The binder covers a patch of strands, loops and helix edges where tyrosines and leucines lie among charged side chains. This surface belongs to the target, an excisionase-family DNA-binding domain from Phocaeicola.

Target sequence: MATKKLTLITPDMPITIPEHVEETYIRSAQVCKMFNISESQLKKLRADGTIPAYKLGKTYLYKPEEIIAELKKVIP

Starting minibinder: SEDDDEEEDIKLIKLAEYLEKNHPKEFPKMRGNGDSETTTKILKKLVKQDDVLQSFKDVIEKVISDDDD

Modelled complex:
Amino acid sequence: MATKKLTLITPDMPITIPEHVEETYIRSAQVCKMFNISESQLKKLRADGTIPAYKLGKTYLYKPEEIIAELKKVIP
Amino acid sequence: SEDDDEEEDIKLIKLAEYLEKNHPKEFPKMRGNGDSETTTKILKKLVKQDDVLQSFKDVIEKVISDDDD
Repeated sequence: MATKKLTLITPDMPITIPEHVEETYIRSAQVCKMFNISESQLKKLRADGTIPAYKLGKTYLYKPEEIIAELKKVIP
Repeated sequence: SEDDDEEEDIKLIKLAEYLEKNHPKEFPKMRGNGDSETTTKILKKLVKQDDVLQSFKDVIEKVISDDDD
């Protein structure tokens, strides 16, 4: 039986989840800064589906509201 | 130049907003974990449609060109 292991951002890691976001779409650098995660963490979370993204060419766009919703599922 | 990179990102954001509003059946299919093959296939379909504004077709073709060599 395969055990699904989330790529964890544990409670003792400094992750930030903003209460208010006015931007509709943001880029990878803004995601890292807004949520206090590294590019490596973002890439891993994007690859395993935890952080949804819209890839347009070589650019990733993100909806902050979608990221917030997904992160809240992992960090109750 | 560096200013061109920021202007390009703004164009991509406006494209995403346009597609989300005007093609709500297709745009959500582009949501994923970085699967550019599916995204490129959808963009190639959209650029052929008559109801897509020409200015957005130019942006779409540039995006496709960045993924297709």

Every structure and outcome here is a model's prediction, and none has been checked by experiment.

At the start, the binder's first helix lies across target Y25, R27 and L56, and the following loop runs along target P52 to Y54. Each round mutates the working design, the best binder so far.

Binder loop residue F27 rests on target Y25 and Y54, while R31 touches target P52 and Y54 and pairs with E66. Which way does predicted binding move with F27L+R31K? Nowhere much, so neither mutation is kept. In a shifted pose, leucine holds both tyrosines and adds target L56, while lysine finds no steady partner. Gains and losses may cancel.

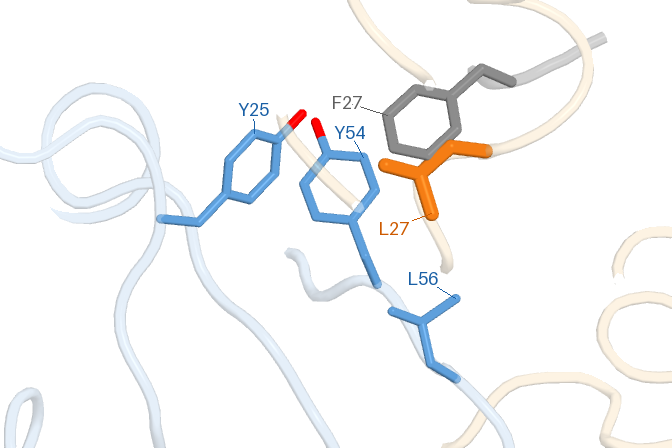
F27L beside target Y25, Y54 and L56, with the old side chain gray, the new one orange and target residues blue. Here and below, any dashes link polar atoms that lie close in one sampled model; the text goes by what most predictions agree on, which may be fewer bonds.

Binder E17, in the first helix, leans on target Y25, as does F27. Is E17H+F27M good or bad news for binding? Neutral news, by prediction, and the working design stays. Histidine touches target T24 and Y25, and methionine keeps both tyrosines, suggesting that binder position 27 needs no aromatic ring.

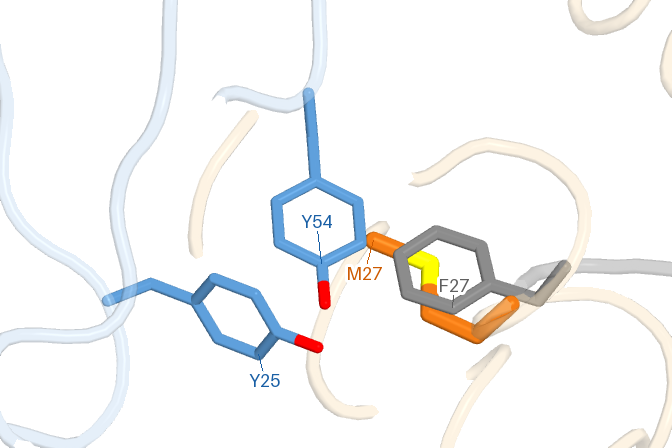
F27M beside target Y25 and Y54.

In the first helix, binder L12 sits against target L56 and T59, and E17 against target Y25. Is the L12W+E17M variant a stronger binder? No, it is predicted to be weaker and is dropped. No reliable bound arrangement emerges, so contacts cannot explain the loss.

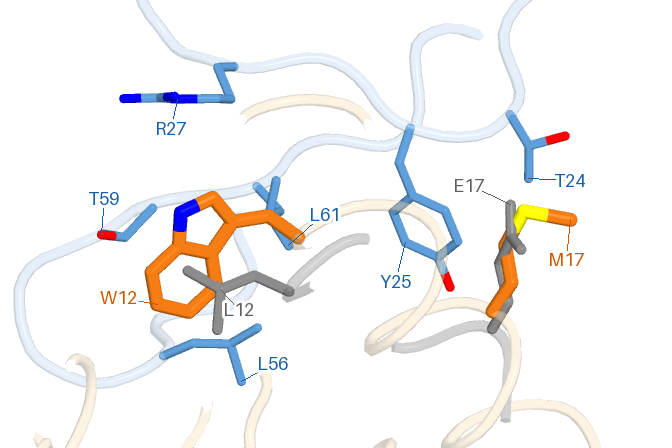
L12W+E17M near target Y25, R27, L56 and T59.

Binder F27 lies on the two target tyrosines, and T39, in the second helix, grazes target K55. Is binding worse or better with F27M+T39S? Better, as modelled, and both join the working design. Methionine keeps the tyrosines, while serine hydrogen-bonds to the backbone of target K55 and G57 and touches L56. Losing threonine's methyl may let the hydroxyl approach, though serine is never tested alone.

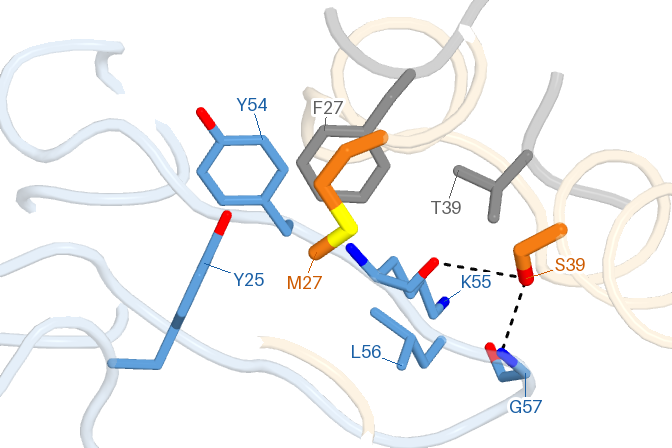
F27M+T39S with target Y25, Y54, K55, L56 and G57.

Binder E17 now only brushes target T24 and Y25, and I64, in the third helix, has no steady contact. Would the binder bind better or worse after E17P+I64T? Worse, the model says, so both are discarded. Proline meets target Y25 and threonine skims G57, but binder I13 loses Y25. Proline lacks a backbone amide hydrogen and may distort the helix.

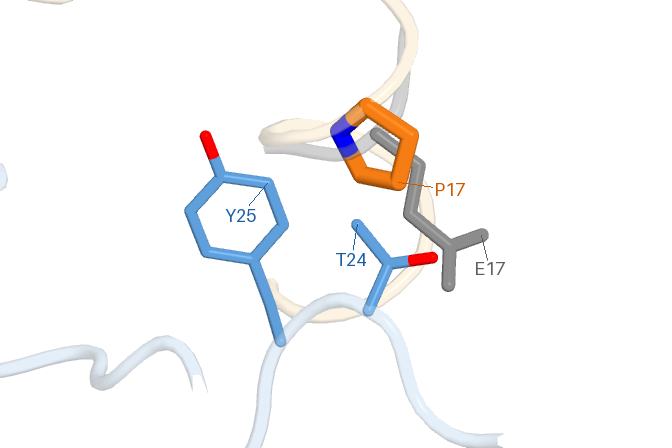
E17P beside target T24 and Y25.

Binder A16, in the first helix, nestles against target Y25, and S36, in the second, against target G57. Where does predicted binding go with A16Y+S36V? Sharply downward, and the pair is rejected. The model cannot place the binder with confidence. Larger side chains may crowd these close approaches, but either mutation could be responsible.

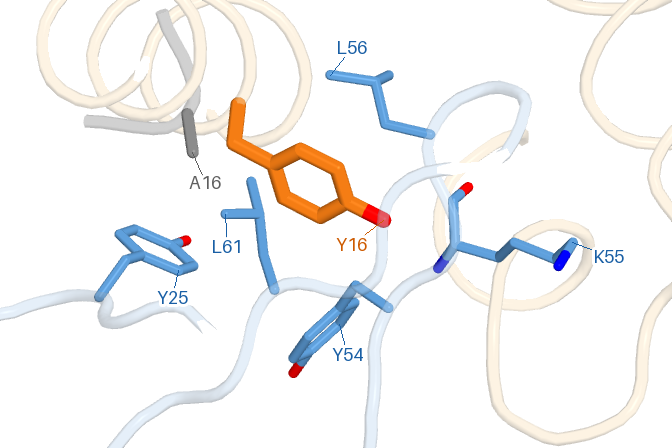
A16Y among target Y25, Y54, K55, L56 and L61.

The binder's first-helix leucines L12 and L15 touch target T59 and L56, respectively. What is the news for binding with L12K+L15V? Bad: predicted binding suffers, and the leucines stay. Valine still reaches target L56, but lysine brings its positive charge near target R27, making repulsion a plausible cause.

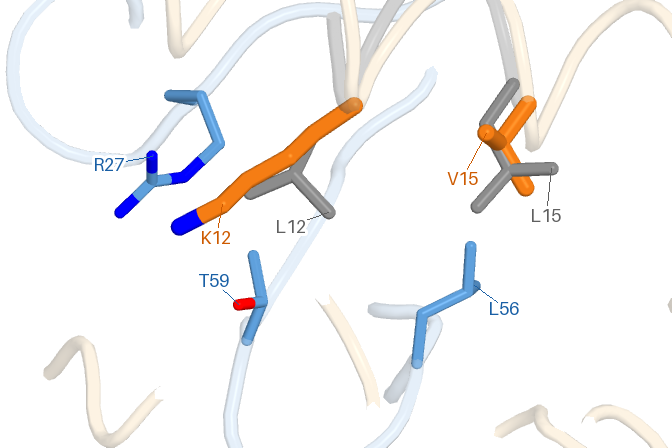
L12K+L15V with target R27, L56 and T59.

In the binder's loop, M27 covers target Y25 and Y54, and G32 shares a backbone hydrogen bond with target A53. Does M27A+G32K make a stronger binder? No, a weaker one by prediction, which is set aside. Neither new residue holds a contact, and binder G34 loses its bond to target K55. Alanine is probably too short, and replacing the flexible glycine may reshape the loop.

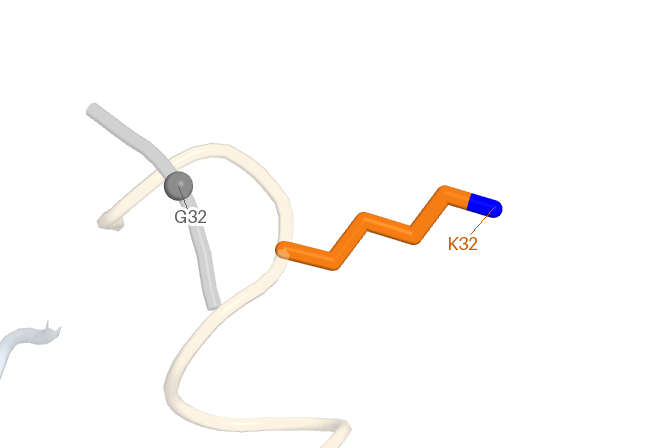
G32K, with the old binder laid onto the new pose.

Binder I13, in the first helix, contacts target Y25 and R27, while R31 touches target Y54 and pairs with E66. Is binding worse or better with I13P+R31F? Worse in the model, so neither carries forward. Proline keeps only target Y25. Phenylalanine reaches target Y25, Y54 and L56, but binder M27 and M30 lose contacts there. The ring may displace its neighbors, or proline may strain the helix.

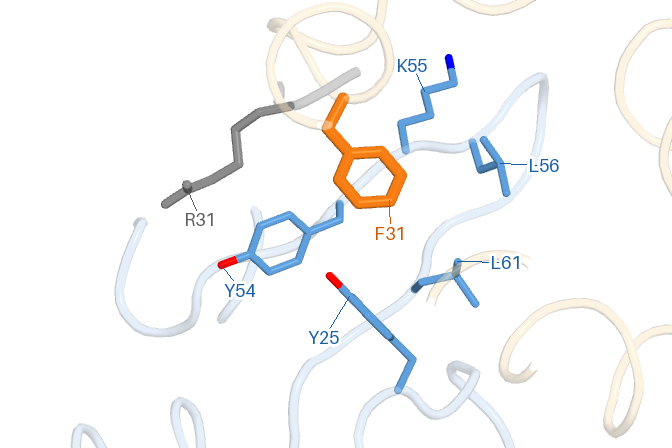
R31F near target Y25, Y54 and L56, with the old binder laid onto the new pose.

Binder L19, in the first helix, grazes target L56, and the loop backbone at G34 hydrogen-bonds to target K55. Would binding be better or worse after L19W+G34Y? Worse, as computed, and the working design stands. Tryptophan settles on target L56 while binder M30 leaves it, and tyrosine merely brushes target K55. The added bulk may not repay the lost bond.

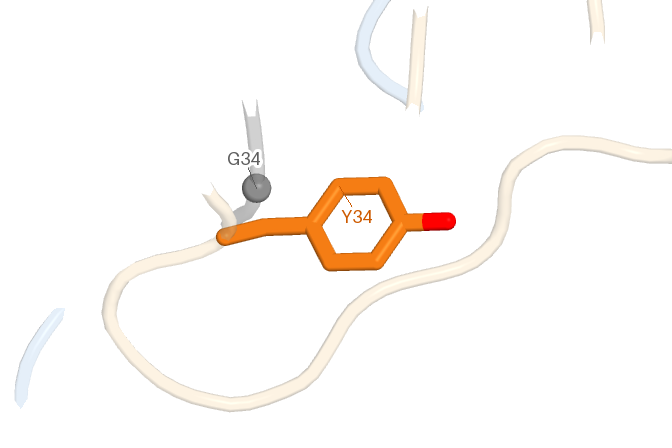
G34Y in the binder's loop.

Binder L19 still skims target L56, and R31 still meets target Y54 and E66. Which direction does predicted binding take with L19I+R31L? It stays about flat, and neither is adopted. Isoleucine remains marginal, while leucine lies along target P52, A53 and Y54. Nonpolar contact may make up for the lost salt bridge.

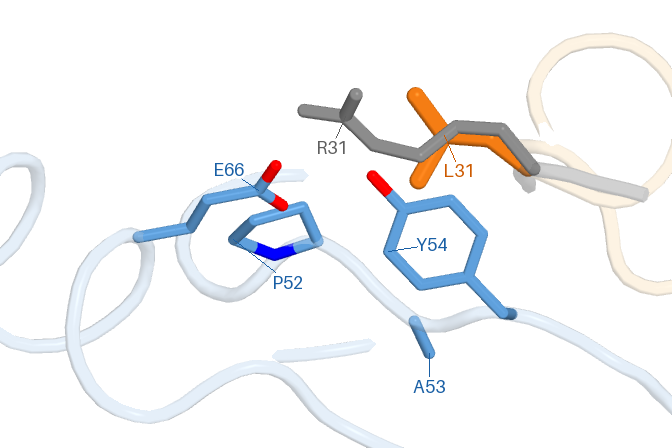
R31L with target P52, A53, Y54 and E66.

Binder E20, in the first helix, touches and hydrogen-bonds to target Y25 and forms a salt bridge with K63. Binder L43, in the second, brushes target L56 and G57. Is E20Q+L43K good or bad news for binding? Very bad: predicted binding falls steeply, and both are dropped. No dependable complex emerges. Glutamine cannot form the salt bridge, and lysine may upset nonpolar packing, but the effects cannot be separated.

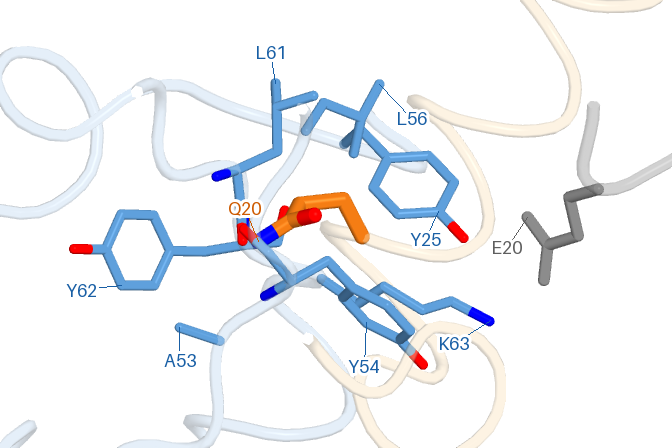
E20Q near target Y25 and K63, with the variant laid onto the earlier design's pose.

Binder R31 holds target Y54 and E66, while D67, in the tail, has no steady partner. Is the R31K+D67A variant a stronger binder? Yes, it is predicted to be stronger and becomes the working design. Lysine moves to target G49, and alanine grazes K58. Binder E17 gains a hydrogen bond to target T24, and L19 closes on target L56, though the loop loses bonds to target K55. The interface may settle more favorably overall, but neither mutation earns sole credit, and R31K brings no gain when paired with F27L.

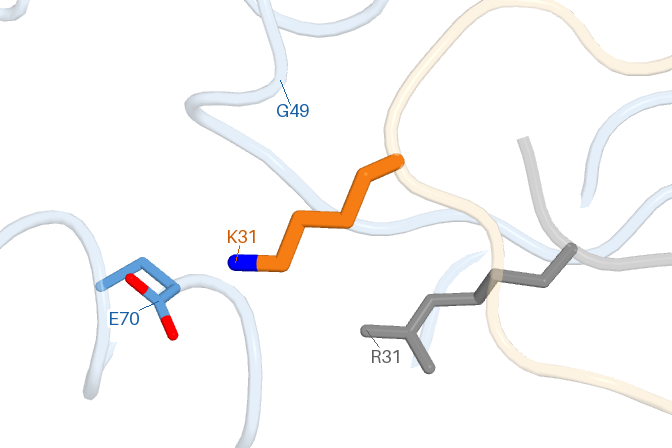
R31K with target G49 and E70, the old binder laid onto the new pose.

Binder D35, in the loop, lightly touches target K55, and D68, in the tail, skims target K58. Is binding worse or better with D35E+D68G? Worse, by prediction, so both aspartates remain. Neither replacement holds a contact, binder E17 loses its bond to target T24, and binder L12 and L19 lose packing. The cost may therefore be indirect.

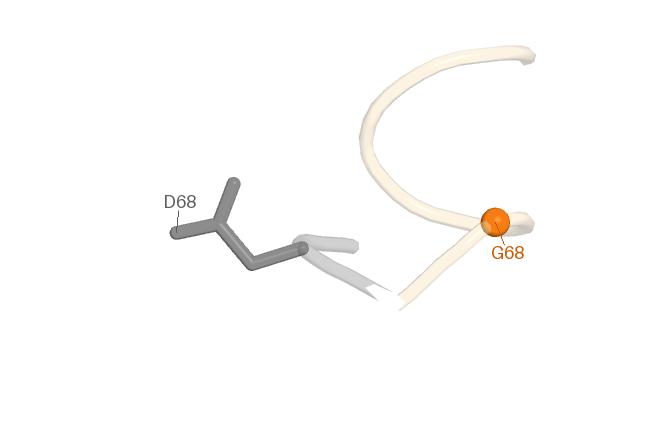
D68G, with the old binder laid onto the new pose.

In the first helix, binder E8 has no steady contact, and D9 forms a salt bridge with target R27. Would the binder do better or worse after E8Y+D9T? Better, the model predicts, and both are kept. Tyrosine and threonine press against target R27, threonine hydrogen-bonds to it, and binder D5 takes over the salt bridge. Together they probably suit arginine, which offers both a charge and a broad surface.

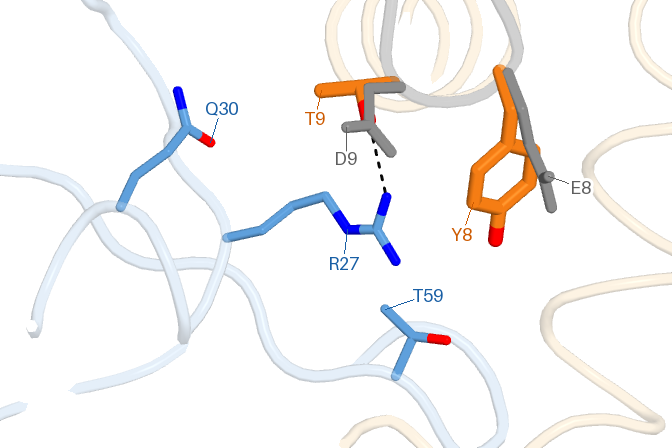
E8Y+D9T with target R27, Q30 and T59.

Binder I10, in the first helix, has no steady contact. In the loop, M30 touches target A53, Y54, K55 and Y60 and bonds to the A53 backbone. Which way does predicted binding move with I10A+M30L? Downward, so neither is retained. The pose shifts, alanine stays out of contact, and leucine bonds to the backbone of target K55 and touches L56. Binder Y8 and L12 come off target R27. Branched leucine may fit less well than flexible methionine, though I10A could contribute.

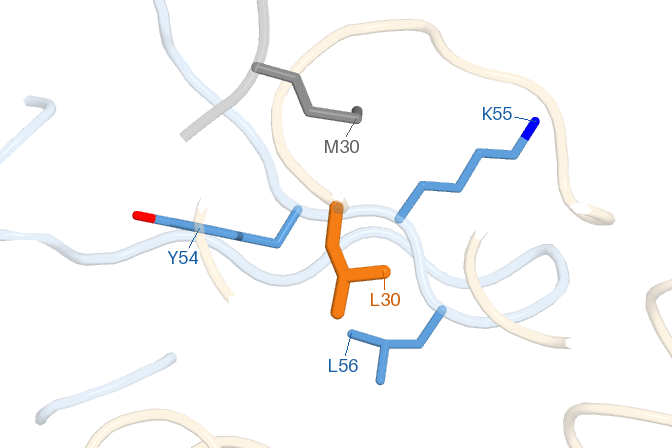
M30L with target Y54, K55 and L56, the old binder laid onto the new pose.

The best design overall carries E8Y+D9T+F27M+R31K+T39S+D67A. It is predicted to bind far better than the start, with a confidently modelled interface.

Final sequence: SEDDDEEYTIKLIKLAEYLEKNHPKEMPKMKGNGDSETSTKILKKLVKQDDVLQSFKDVIEKVISDADD

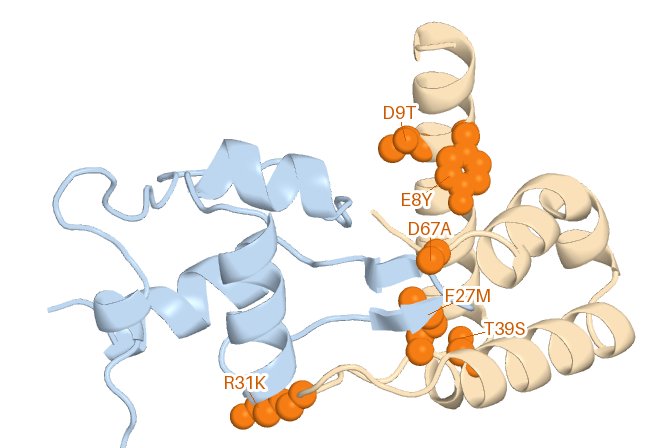
The final complex, with the target pale blue, the binder pale orange and side chains that differ from the start as orange spheres.

What does this target want from a binder? Along the first helix, the predictions favor surrounding target R27 with an acid at binder position 5, an aromatic ring at 8, a hydroxyl at 9 and leucine at 12. Around target Y25, they favor binder I13, a small A16 and an acidic E20 that also reaches target K63. In the binder's loop, they favor a sizable nonpolar side chain at 27, methionine at 30 and glycines at 32 and 34, while position 31 can do without its salt bridge. A small hydroxyl at binder position 39 suits the target backbone at K55 and G57, and binder L15, L19, L43 and V63 give target L56 nonpolar cover.

The predictions disfavor prolines in the first helix, extra bulk at binder positions 12, 16 and 36, lysine at 12 or 43, and large replacements for the loop glycines. Because the mutations come in pairs, each single-position preference remains an inference.